User: How can a small binder suit a site that mixes charged side chains, exposed backbone and greasy patches? The target is an N-acetyltransferase domain-containing protein, and the binder has 63 residues.

Target: MTTRLIPYEQLDAKQRQQLDALEVHPQQKSYSGDIYTALHTLLKAPEPGIKGFALLADEAPVAFLLLKRPPFLPHWADPDTATLHALQVDHRVQGMGYGRACLQALPAAARQAWPEIKGLMLSVDADNQAAFNLYLKQGWVDSGEAYRGRIGYERRLALMF

Starting binder: SKFMSGKAVVKELEKLFAEKDAAGIEKFLRSQGLDVDIDYERMFKSPEFPRIEKSLILDQLFK

Predicted complex (target, then binder):
Amino acid sequence: MTTRLIPYEQLDAKQRQQLDALEVHPQQKSYSGDIYTALHTLLKAPEPGIKGFALLADEAPVAFLLLKRPPFLPHWADPDTATLHALQVDHRVQGMGYGRACLQALPAAARQAWPEIKGLMLSVDADNQAAFNLYLKQGWVDSGEAYRGRIGYERRLALMF
Amino acid sequence: SKFMSGKAVVKELEKLFAEKDAAGIEKFLRSQGLDVDIDYERMFKSPEFPRIEKSLILDQLFK
């Protein structure tokens, strides 16, 4: 099985239509949101600083994520990083390593998009153990409790280059 | 869950910002479990009205 993480702008019309149908489990939507929100954020951004990436498996999108830079960085992020948001794997193909594949490809994609960045950061709900463990296994470093979010407390993680 | 879906959140925020409904935005944020850290009434009257605020709200709601 071959996967590749590509910028949203490189998707063809069929792939964009398929991406619109990407869906996570309902309980995951409270963490990552849904594909509609992620695409609205990307496509309705009022200025540069948001990039979208899709993971293709056999040329079909199976996962999606956003990277953000100023002016869209959250207040808890270091100004020389990009932040990871809205990482979603379609629920019909979860458990096949696609979240890991996204995270393995992400540093190269991020540095190609913004060569000046020093690393990546994210915020994850403390009780989202599956996502938290995935990030730790991919070398992200837990910098402790960040702030209280609407669901619970958030952990701030970093992957510095 | 008591919280709105992502699509519903986007539609409500678009409506509230288009109407410049500062009280509505504050009420909406509290209903979704967020603190209100910005004076939206002052924001809408400012010549430097921040165009990115909807994106920042969405980041607080979804990761």

Reply: It has to cover nonpolar surface while giving partners to any polar groups it takes out of water. Every structure and outcome here is computed rather than measured.

User: The opening round is p.Asp35Glu + p.Leu61Phe. Binder Asp35 has no lasting contact, while Leu61 rests against target Arg150 and makes a backbone hydrogen bond to it. Do these swaps improve complementarity?

Reply: No, predicted binding is about unchanged, so the starting design remains the current lead. Glu35 stays unengaged, and Phe61 touches Arg150 without the bond. Contacts gained and lost elsewhere may balance.

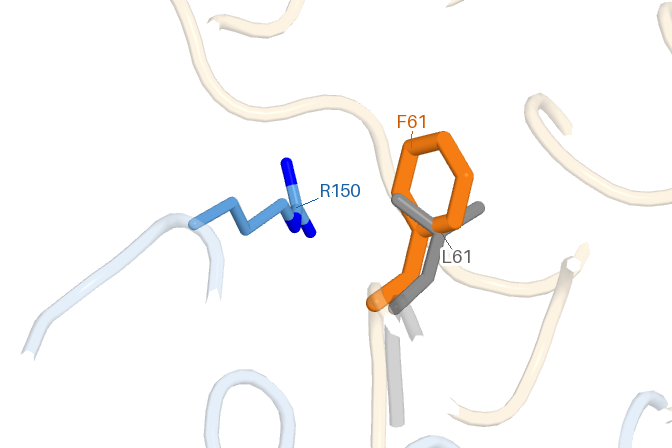
The p.Leu61Phe swap beside target Arg150, with the old side chain gray, the new one orange and the target blue. Dashes in these pictures mark polar contacts in a single prediction; some don't hold up in repeat predictions, and the text doesn't count them.

User: In p.Ala8Glu + p.Arg51Phe, Ala8 has no steady partner and Arg51 touches target Pro46. Does this variant hold on more tightly?

Reply: Seemingly yes, by prediction, and it becomes the current lead. Phe51 nestles among target Thr41, Lys44, Ala45, Pro46, Ile50 and Phe72, while Glu8 finds no partner. Burying a ring in this largely nonpolar patch probably helps, though neither swap is tested alone.

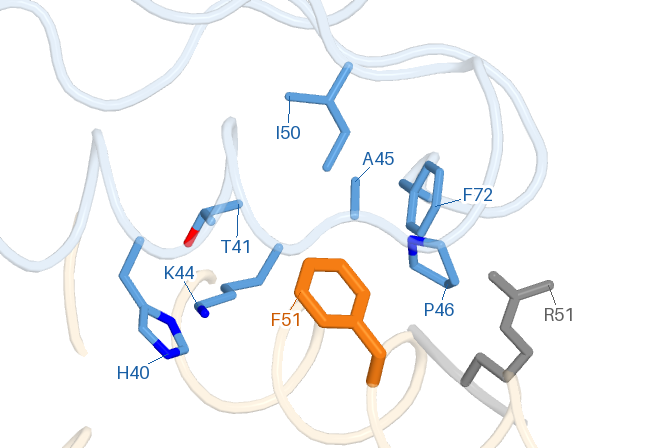
The p.Arg51Phe swap among target Thr41, Pro46, Ile50 and Phe72, with the old binder overlaid on the new pose.

User: Does p.Gln60Phe + p.Lys63Arg enhance binding? Gln60 touches target Tyr147. Lys63 bonds backbone to backbone with target Tyr31 and Ala86 and forms a salt bridge with Glu154.

Reply: No, predicted binding falls sharply, and no reliable pose emerges. Arginine's broader tip may not fit where lysine does, but Phe60 could also be responsible.

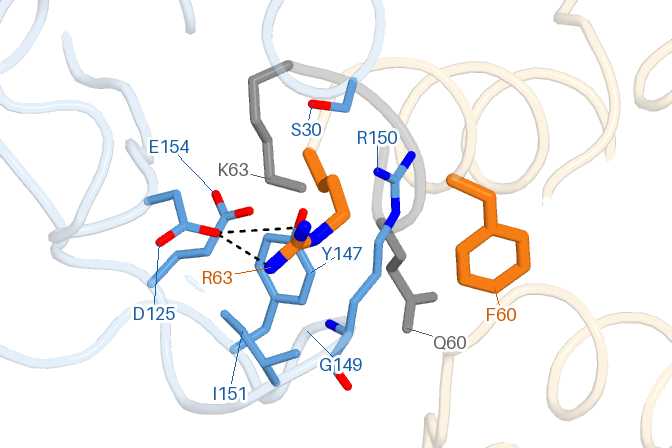
The p.Gln60Phe + p.Lys63Arg swaps near target Asp125, Tyr147 and Glu154.

User: In p.Glu14Thr + p.Glu48Asp, Glu14 hydrogen-bonds to target His40, and Glu48 touches target Pro46 near the like-charged Glu47. Does complementarity improve?

Reply: No, modelled binding is far worse, and the binder's placement is uncertain. The shorter side chains may miss their partners.

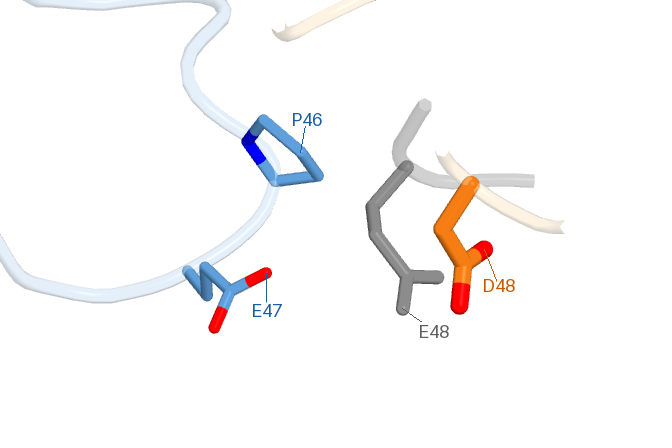
The p.Glu48Asp swap beside target Pro46 and Glu47.

User: Does p.Ser5Asp + p.Gln60Arg tighten the grip? Ser5 grazes target Asp34, and Gln60 lies against target Tyr147.

Reply: The prediction says yes, making this the current lead. Arg60 keeps the Tyr147 contact, binder Phe3 gains target Ile151, and Asp5 sits near Asp34 despite their matching charges. These contacts don't clearly explain the gain.

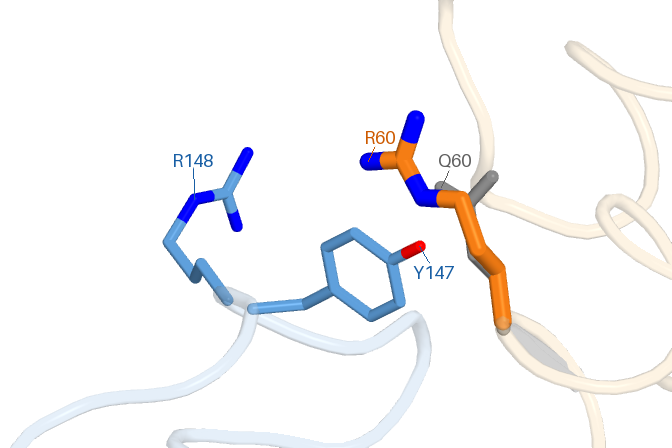
The p.Gln60Arg swap beside target Tyr147 and Arg148.

User: Take p.Glu14Asp + p.Asp59Ser. Glu14 touches and hydrogen-bonds to target His40, while Asp59 has a salt bridge to target Lys68 and a hydrogen bond to His85. Is binding enhanced?

Reply: Yes, computed binding improves, and both swaps join the current lead. Asp14 still bonds to His40, Ser59 hydrogen-bonds to Lys68, and binder Ser55 and Leu61 gain backbone bonds to target Lys68 and Arg150, respectively. Smaller polar groups may let the helices settle better.

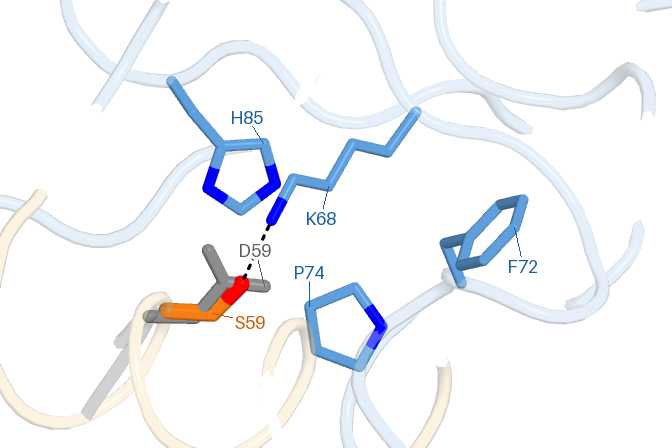
The p.Asp59Ser swap near target Lys68 and His85.

User: Does p.Ser55Val + p.Leu61Phe improve the fit? Ser55 hydrogen-bonds to target Lys68 through both backbone and side chain, and Leu61 has its backbone bond to target Arg150.

Reply: No, predicted binding worsens greatly. Val55 touches target Thr41, Ile50, Lys68 and Phe72, but binder positions 55 and 59 stop bonding to Lys68. Phe61 merely rests on Arg150. Since Phe61 is tolerated in the opening round, the lost serine is the likelier cause.

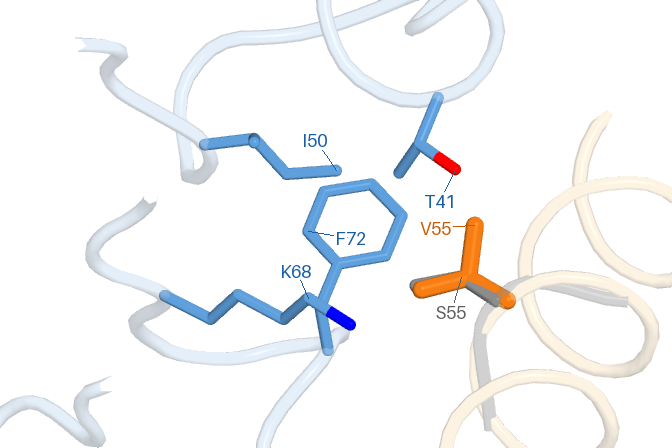
The p.Ser55Val swap among target Thr41, Ile50, Lys68 and Phe72.

User: In p.Lys7Arg + p.Lys11Ile, Lys7 makes backbone bonds to target Asp34 and Thr37 and leans on Tyr36, which binder Lys11 only brushes. Is the hold tighter?

Reply: Seemingly not; the modelled grip stays similar, and the current lead stands. Both new residues repeat the old contacts, probably because backbone bonds and glancing touches depend little on the side chain.

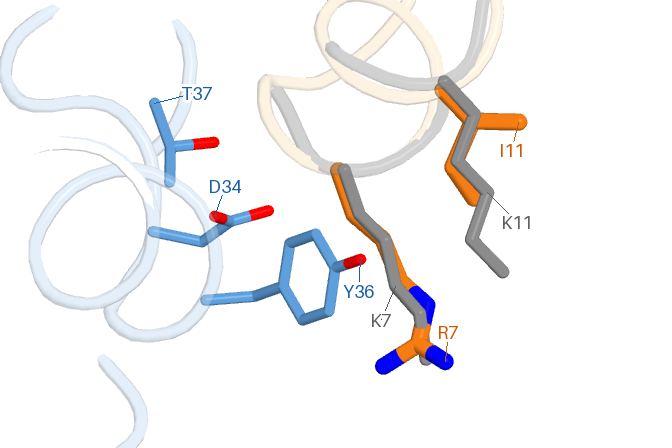
The p.Lys7Arg + p.Lys11Ile swaps near target Asp34, Tyr36 and Thr37.

User: Does p.Asp14Leu + p.Ser55Leu enhance binding? Asp14 hydrogen-bonds to target His40, and Ser55 to target Lys68.

Reply: No, expected binding drops steeply, with no dependable pose. Leucine side chains cannot hydrogen-bond, which could matter at either position.

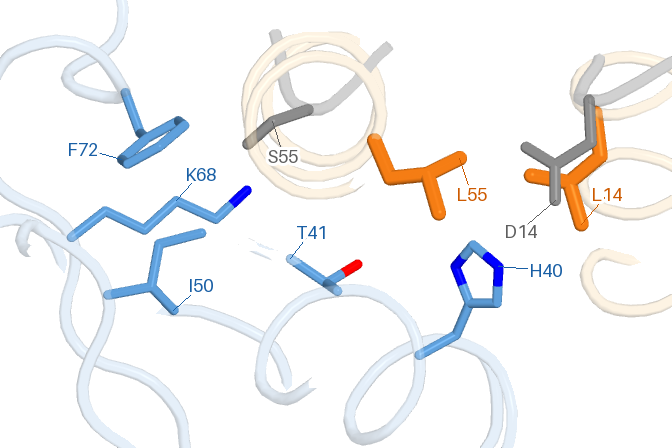
The p.Asp14Leu + p.Ser55Leu swaps near target His40 and Lys68, overlaid on the earlier pose.

User: With p.Glu48Ser + p.Phe51Gly, Glu48 starts against target Pro46, and Phe51 fills the patch around target Ile50 and Phe72. Is complementarity better?

Reply: No, predicted binding worsens. Ser48 only skims target Pro46 and Glu47, and Gly51 hardly reaches Pro46. Uncovering the patch plausibly costs more than new contacts elsewhere repay.

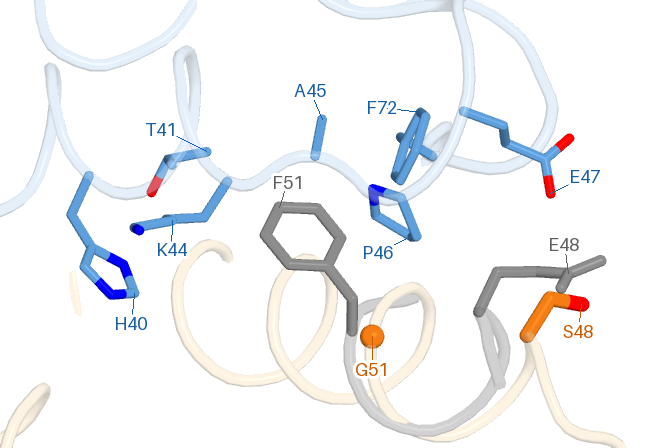
The p.Glu48Ser + p.Phe51Gly swaps near target Pro46, Glu47 and Phe72.

User: Does p.Phe3Gln + p.Ser59Glu hold on more firmly? Phe3 lies against target Arg150 and Ile151, and Ser59 bonds to target Lys68.

Reply: Seemingly not; the computed grip loosens drastically, leaving no trustworthy pose. Losing the ring, crowding position 59, or both could explain it.

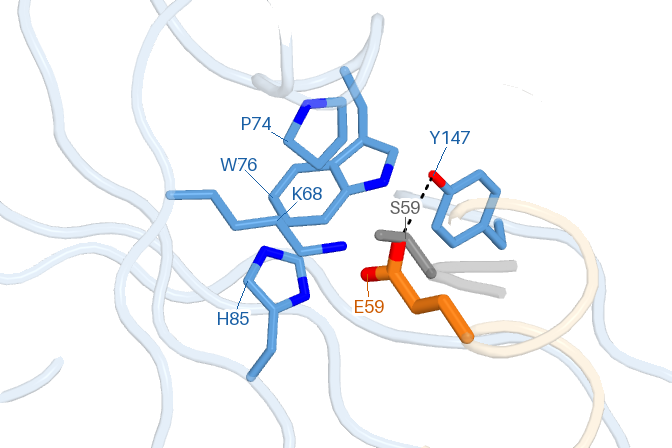
The p.Ser59Glu swap near target Lys68, Pro74 and His85.

User: In p.Gln32Trp + p.Lys63His, Gln32 grazes target Arg150. Lys63, besides its backbone bonds, touches target Ser123 and pairs with the charge of Glu154. Is binding enhanced?

Reply: No, it is predicted to be much weaker. His63 keeps the backbone bonds and hydrogen-bonds to target Ser123, Asp125 and Glu154, but lacks the salt bridge. Trp32 has no steady partner, and binder Phe3 loses its contacts. The added bonds may not replace the lost charge and packing.

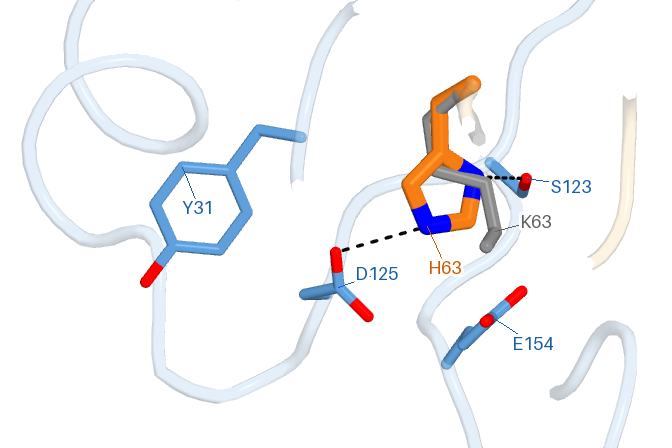
The p.Lys63His swap among target Tyr31, Ser123, Asp125 and Glu154.

User: Does p.Gly6Leu + p.Ile52Trp improve complementarity? Gly6 makes a backbone bond to target Thr37, and Ile52 sits against target Pro71 and Phe72.

Reply: No, modelled binding is far poorer, and the binder cannot be placed confidently. Either larger residue might push the surfaces apart.

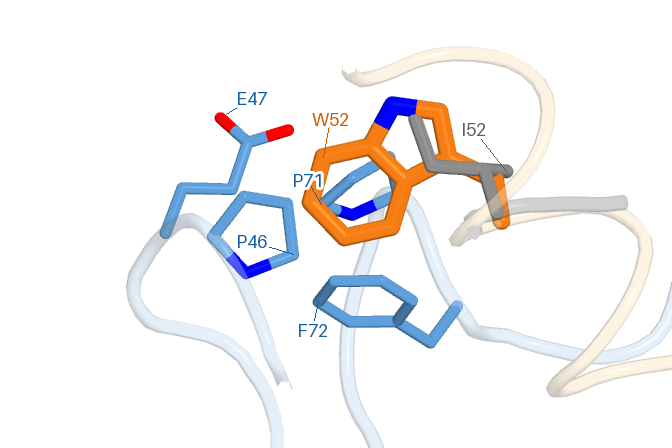
The p.Ile52Trp swap near target Pro71 and Phe72, overlaid on the earlier pose.

User: In p.Ile52Arg + p.Ser59Thr, Ile52 covers those same target rings, and Ser59 bonds to target Lys68. Does the grip tighten?

Reply: Seemingly not; the predicted grip loosens greatly. Arg52 keeps target Pro71 but loses Phe72. Thr59 retains the bond and adds target Pro74, while binder Ser55 loses its backbone bond to Lys68. Charge may suit the nonpolar patch poorly, or threonine's methyl may shift the helix.

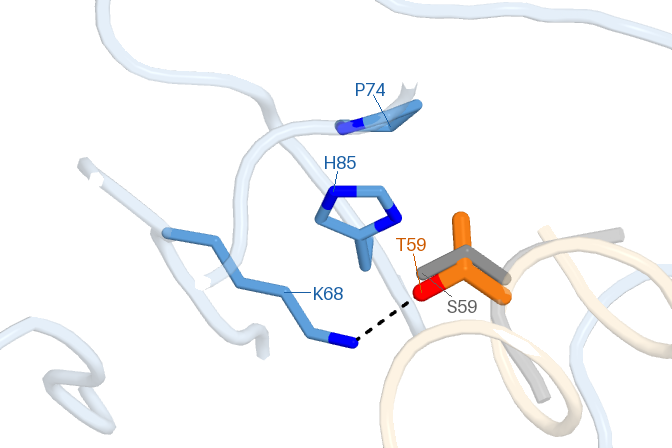
The p.Ser59Thr swap near target Lys68, Pro74 and His85.

User: Does p.Gly6Lys + p.Glu48Gln enhance binding? Gly6 bonds to target Thr37, and Glu48 touches target Pro46 close to Glu47.

Reply: No, computed binding is greatly reduced, with no convincing pose. As with leucine, position 6 may lack room for a side chain, although neither round isolates it.

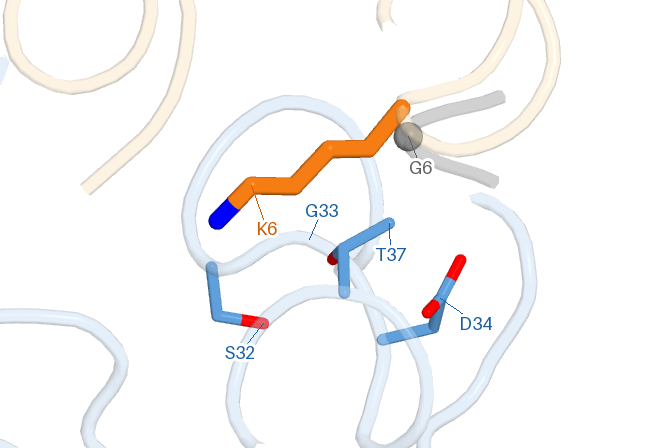
The p.Gly6Lys swap near target Gly33, Asp34 and Thr37.

User: For p.Phe3Ile + p.Ser55Ile, Phe3 starts against target Arg150 and Ile151, and Ser55 bonds to target Lys68. Does the fit improve?

Reply: No, predicted binding is much worse. Ile3 scarcely reaches Arg150. Ile55 meets target Thr41, Ala45, Ile50 and Phe72 without bonding to Lys68, and binder Phe51 loses Phe72. The added bulk may compete with existing packing, on top of the loss at position 3.

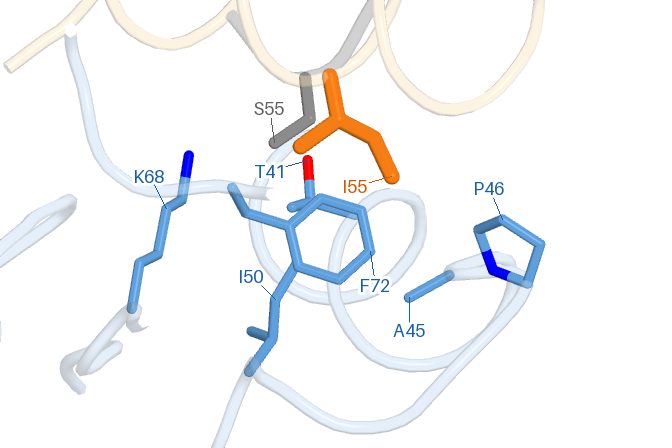
The p.Ser55Ile swap among target Thr41, Ile50, Lys68 and Phe72.

User: Which design comes out best overall?

Reply: The current lead, carrying p.Ser5Asp + p.Ala8Glu + p.Glu14Asp + p.Arg51Phe + p.Asp59Ser + p.Gln60Arg. It is predicted to bind far better than the start, with a confidently modelled interface.

Final binder: SKFMDGKEVVKELDKLFAEKDAAGIEKFLRSQGLDVDIDYERMFKSPEFPFIEKSLILSRLFK

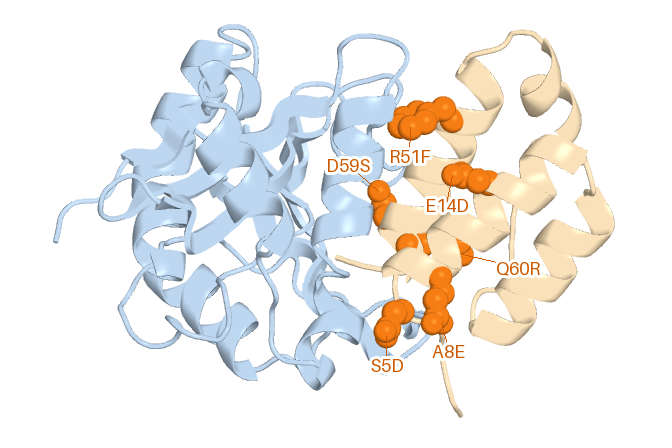
The whole final complex, with the target pale blue, the binder pale orange and side chains that differ from the start as orange spheres.

User: What does this target want from a binder?

Reply: The binder's first and fourth helices and its two ends carry the interface. Because the swaps come in pairs, individual preferences are inferences.

For packing, the predictions favor an aromatic ring at binder position 51, in the patch around target Pro46, Ile50 and Phe72. They also favor a medium-sized nonpolar residue at 52 and phenylalanine at 3, against target Arg150 and Ile151.

For polar contacts, they favor a short acid at 14 for target His40 and serines at 55 and 59 for target Lys68. Lysine at 63 pairs with target Glu154 while its backbone bonds to target Tyr31 and Ala86.

They argue against enlarging binder Gly6, stripping the ring from 51, replacing Lys63 or making 55 greasy. Touching more of the target seems a poor trade when it costs well-placed polar bonds.